The site on this DUF559 domain-containing protein from Deinococcus poses a mixed chemical problem. Its helices and an adjoining loop put oily leucines beside charged and polar side chains. A binder has to cover the nonpolar surface while compensating any polar groups it cuts off from water.

Target sequence: MTPEEALLWRHLRGKKLGVSFRRQEPMGRYVADFVCYEQSLVIELDGSQHLNSEADRQRDADMAEHGFETLRFWNHEIRNNLSGVLERIQQTLEARGEL

The binder is a nanobody (VHH), starting from this sequence: QVQLVESGGGLVQPGGSLRLSCAASGFTFSNALATWVRQAPGKGPEWIADINILGYTLRDDSTKGRFTISRDNAKNTLYLQMTSLKPEDTALYYCTALGFDDSPSGRLIEYRGPGTQVTVSS

Numbering runs sequentially along each chain, without an antibody scheme. All structures and binding outcomes here are a model's predictions, not measurements.

All three of the nanobody's binding loops, CDR1, CDR2 and CDR3, touch the target. Each trial mutates the parent, meaning the best design so far, and is compared with it.

## Trial 1: Y56W

Y56W, in CDR2, is predicted to weaken binding greatly. The parent's tyrosine lies against target K16, L17 and Q90 and hydrogen bonds to Q90. Tryptophan drops the hydroxyl and enlarges the ring, which may fit poorly, but the variant has no reliable structure to confirm this. The parent stays.

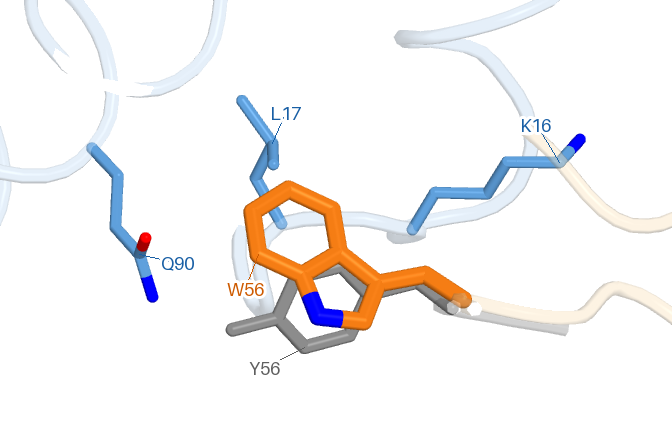
Y56W beside target K16, L17 and Q90, with the old side chain in gray, the new one in orange and target residues in blue. Only one of the repeated predictions is pictured each time, with dashes for its possible hydrogen bonds; a bond that most other predictions lack is treated as absent in the text.

## Trial 2: L98D

Predicted affinity decreases sharply with L98D in CDR3, so leucine stays. It rests against target L7 and R10. Aspartate could in principle pair with the arginine, but no dependable complex emerges. Losing nonpolar contact and placing a charge beside L7 probably costs too much.

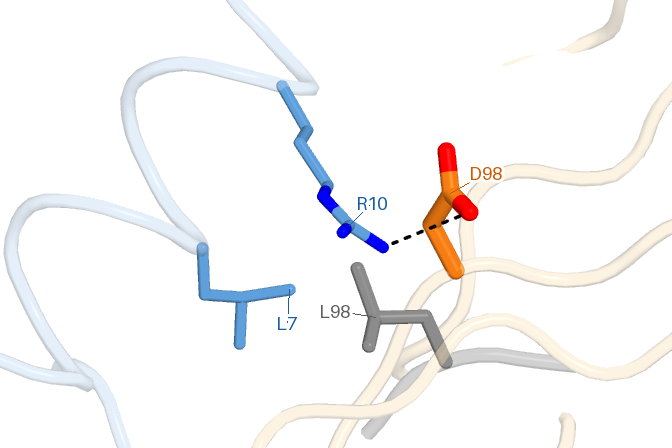
L98D with target L7 and R10.

## Trial 3: D50R

D50R is predicted to diminish binding severely and is dropped. In the parent, this CDR2 aspartate forms salt bridges with target R10 and K16. The variant's placement is uncertain, but reversing the charge presumably turns attraction into repulsion.

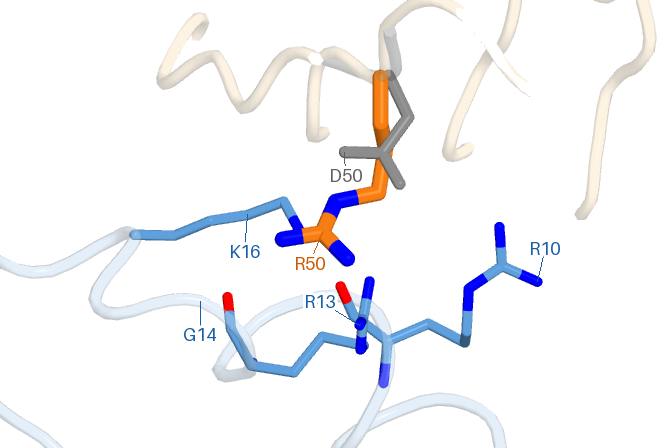
D50R laid onto the parent's pose, near target R10, R13, G14 and K16.

## Trial 4: T35Y and L54W

With T35Y and L54W together, the nanobody is predicted to bind far more weakly. T35 in CDR1 only grazes target R10, while L54 in CDR2 sits against L86 and E87 on a target helix. Either large ring could crowd the interface. With no trustworthy structure and both changed at once, the cause stays open, and neither is kept.

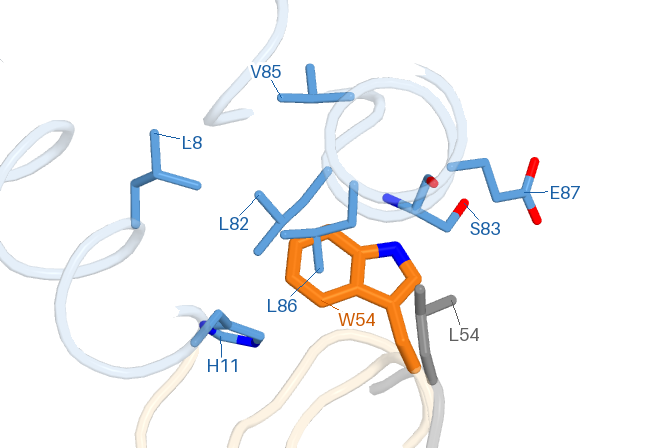
L54W laid onto the parent's pose, with target residues including H11, S83, L86 and E87.

## Trial 5: N52M and L58W

The CDR2 pair N52M and L58W brings a large decrease in predicted affinity and is discarded. Binder N52 touches target H11 and K16 and hydrogen bonds to the H11 backbone, while binder L58 lies over G14 in the target's loop. Methionine cannot donate that hydrogen bond, and tryptophan needs more room. Either could matter, and the model cannot place the variant reliably.

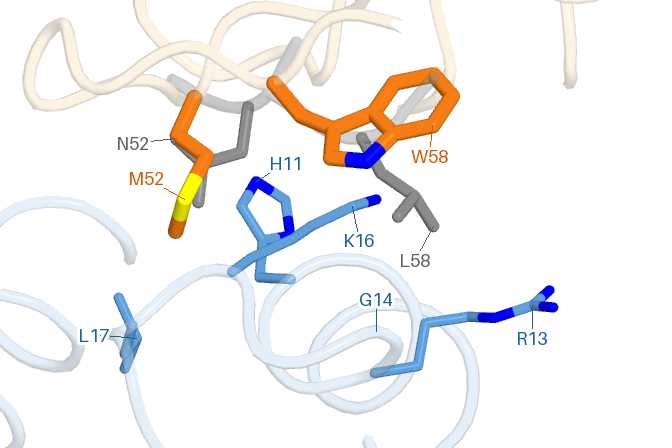
N52M and L58W with target H11, R13, G14, K16 and L17.

## Trial 6: D50W and L58Q

Combining D50W with L58Q is predicted to weaken binding substantially, leaving the parent in place. Tryptophan cannot form the salt bridges to target R10 and K16, and glutamine replaces the leucine over target G14. The new geometry is unresolved. Losing the acid is a plausible cause, given trial 3, but glutamine's share cannot be separated.

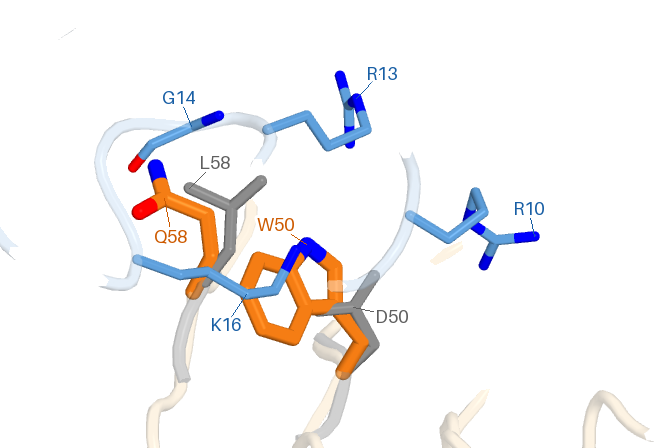
D50W and L58Q laid onto the parent's pose, beside target R10, R13, G14 and K16.

## Trial 7: F100Y

F100Y, in CDR3, is predicted to diminish binding greatly. The parent's phenylalanine nestles among target P3, E4, L7 and R79. Tyrosine adds only a hydroxyl, yet yields no convincing bound structure. The hydroxyl may lack room, or may shed water without finding a hydrogen bond partner. Phenylalanine stays.

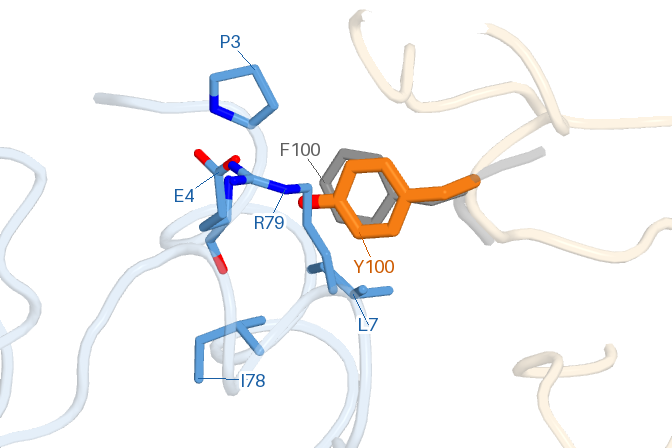
F100Y among target P3, E4, L7, I78 and R79.

## Trial 8: L58F

On its own, L58F is predicted to weaken binding sharply, and it is set aside. Leucine meets the target at G14, where there is only backbone to lean on. A rigid aromatic ring may sit awkwardly against this loop, although its contacts cannot be established.

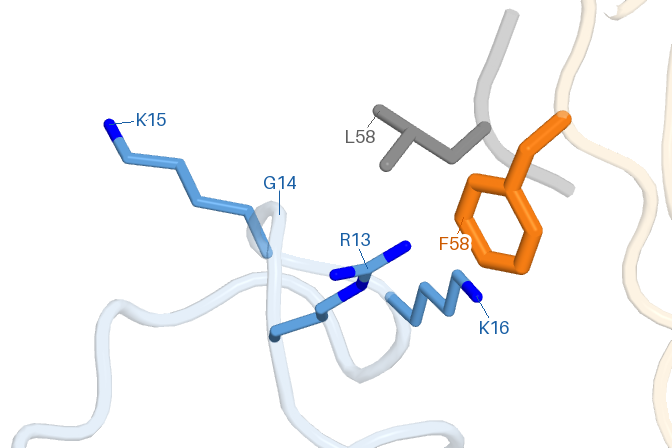
L58F beside target R13, G14, K15 and K16.

## Trial 9: Y56T

Predicted affinity decreases steeply with Y56T, so the parent is unchanged. Threonine is probably too short to reproduce tyrosine's contacts with target K16, L17 and Q90. It also branches next to the backbone, which could strain CDR2. No reliable complex is available to distinguish these explanations.

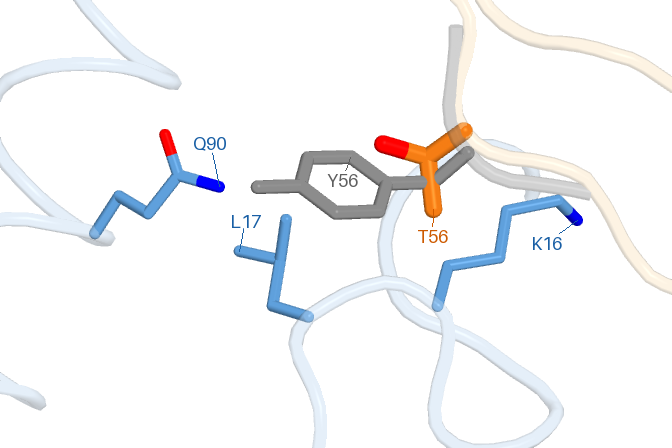
Y56T with target K16, L17 and Q90.

## Trial 10: I53M and F100L

The variant carrying I53M and F100L is predicted to bind much more weakly and is not retained. I53 in CDR2 fits among target H11, L82, S83 and L86, while binder F100 covers target P3, E4, L7 and R79. Both replacements remain hydrophobic, suggesting that shape matters at one or both positions. How the variant would dock is unclear.

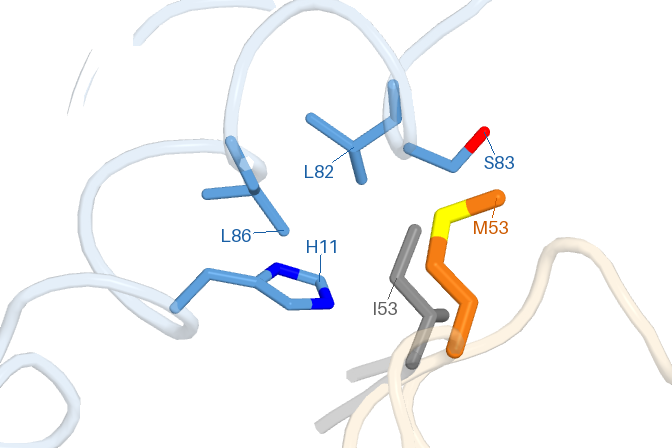
I53M with target H11, L82, S83 and L86.

## Trial 11: Y56G and G106Q

Together, Y56G and G106Q are predicted to boost binding greatly. Binder G56 gives up tyrosine's contacts with target L17 and Q90 and only brushes K16. Nearby, binder L54 loses touch with target E87. In CDR3, G106 had a backbone hydrogen bond to target R79, whereas Q106 lies against R79 and hydrogen bonds to both R79 and N80.

Glutamine's added contacts may drive the gain, or glycine may let CDR2 adopt a more relaxed conformation. Neither mutation is tested alone, so the credit belongs to the pair. Both enter the new parent.

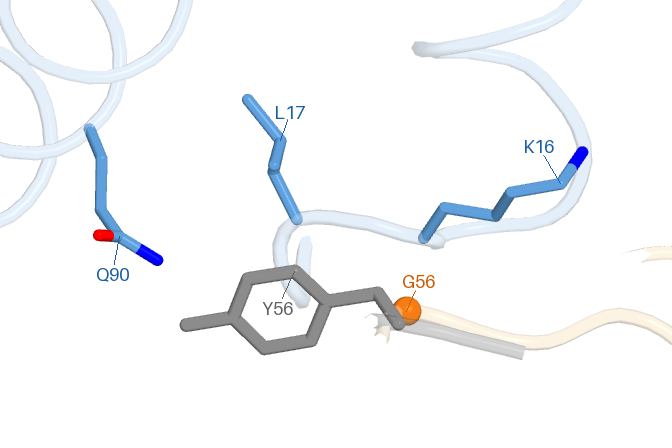
Y56G with target K16, L17 and Q90.

## Trial 12: I53H

I53H causes a large decrease in predicted affinity relative to the new parent and is dropped. Isoleucine offers a branched hydrocarbon to target H11, L82, S83 and L86. Histidine's flat, polar ring is probably a poor match for those leucines, though the model settles on no clear arrangement.

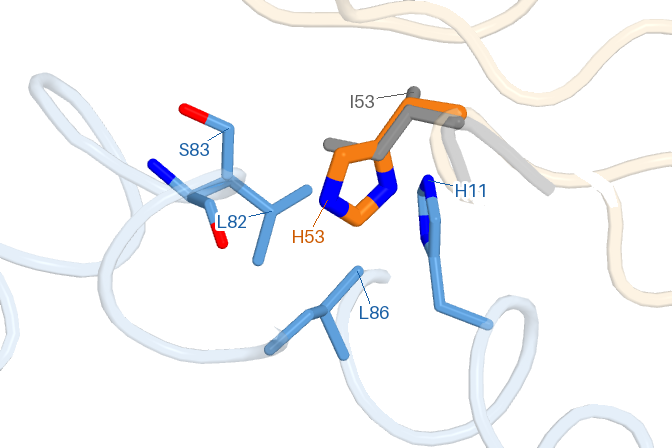
I53H laid onto the parent's pose, among target H11, L82, S83 and L86.

## Trial 13: I109V

With I109V in CDR3, predicted affinity increases. Neither isoleucine nor the slightly smaller valine makes consistent contact with the target, so the contacts do not explain the result. An indirect effect on the loop's shape is possible. V109 is carried forward.

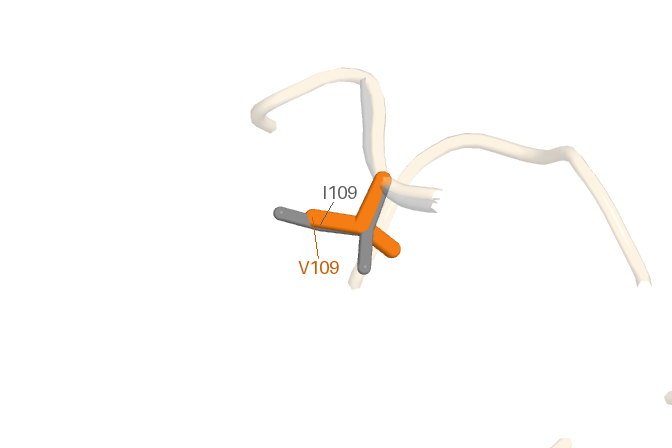
I109V, with no target residue close enough to be drawn.

## Trial 14: L58D

L58D is predicted to strengthen binding. Where leucine touched only target G14, aspartate keeps that contact, adds one with K16 and forms a salt bridge with R13. A small acid appears to suit this positively charged loop better than leucine or the phenylalanine of trial 8. It shows why the charges surrounding a contact deserve attention too. D58 joins the parent.

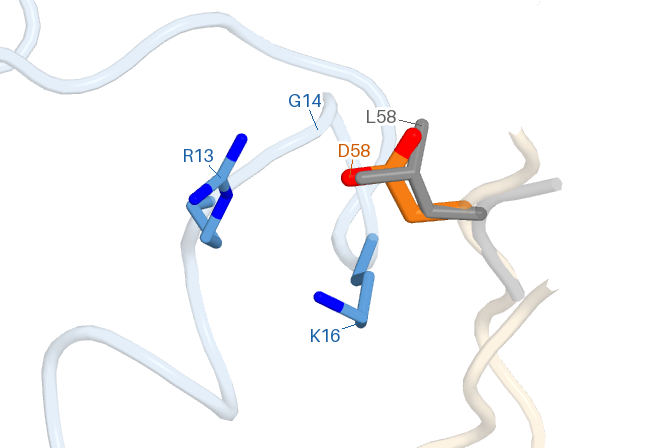
L58D with target R13, G14 and K16.

## Trial 15: I53W

I53W is predicted to diminish binding heavily, so isoleucine remains. Tryptophan may be too large for the space among target H11, L82, S83 and L86, although its position is uncertain. Taken with histidine's result, this suggests a preference for a compact aliphatic side chain.

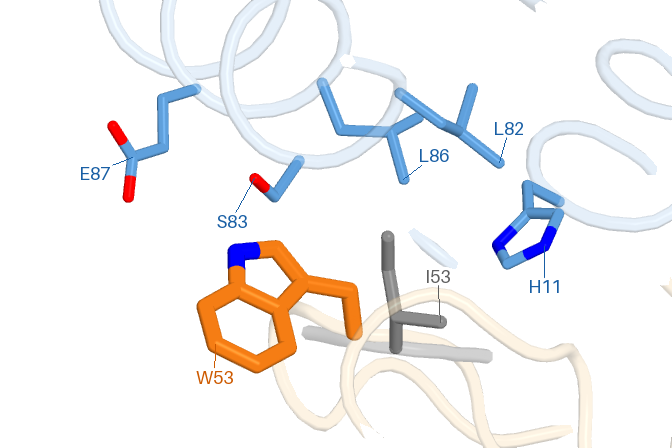
I53W with target H11, L82, S83, L86 and E87.

## Trial 16: L54F

The L54F variant is predicted to bind far more weakly and is rejected. In the current parent, leucine touches target L86 and, once again, E87. Phenylalanine keeps both contacts and also reaches S83, so the contacts alone do not account for the loss. The ring may touch more of the helix while fitting it less comfortably.

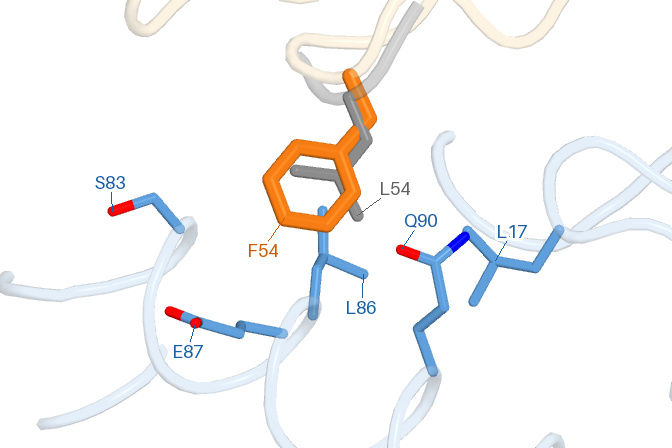
L54F with target L17, S83, L86, E87 and Q90.

## Trial 17: L33R and D58Y

Pairing L33R with D58Y is predicted to weaken binding greatly, and neither is kept. L33 in CDR1 rests against target R10 and H11, so arginine there could bring like charges together. Tyrosine at binder position 58 cannot maintain the salt bridge to target R13 and adds bulk near G14 and K16. Either could be responsible, and the variant gives no dependable structure.

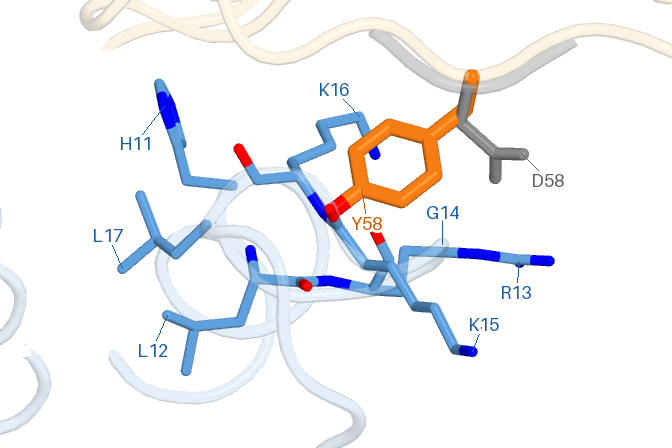
D58Y laid onto the parent's pose, beside target residues H11 through L17.

## What the target wants from a binder

The best design overall is the one from trial 14, carrying Y56G, L58D, G106Q and I109V. It is predicted to bind far more tightly than the starting nanobody, and its interface is modelled with confidence.

Final sequence: QVQLVESGGGLVQPGGSLRLSCAASGFTFSNALATWVRQAPGKGPEWIADINILGGTDRDDSTKGRFTISRDNAKNTLYLQMTSLKPEDTALYYCTALGFDDSPSQRLVEYRGPGTQVTVSS

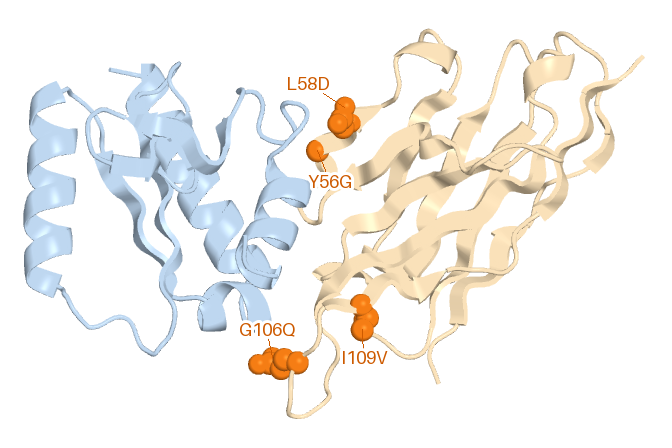
The whole final complex, with the target in pale blue, the binder in pale orange and side chains that differ from the start as orange spheres.

The predictions favor acids facing the target's basic residues: binder D50 for target R10 and K16, and binder D58 for target R13. Amides supply hydrogen bonds, from binder N52 to the backbone of target H11 and from binder Q106 to target R79 and N80. Glutamine's predicted benefit is seen only alongside glycine at binder position 56, while valine at 109 is favored without any steady contact.

The nonpolar contacts appear to depend on close fit. The favored design sets I53 and L54 against the target helix bearing L86, and F100 among target P3, E4, L7 and R79. Binder L33, L98 and the untested L108 cover the target's helical stretch from P3 to H11.

On the binder, the predictions argue against a positive charge at 50, an acid at 98, a hydroxyl on the ring at 100, tryptophan or threonine at 56, and aromatic rings at 53, 54 or 58. They favor keeping the closely fitting hydrophobic side chains and surrounding them with small acids and amides that each have a partner on the target.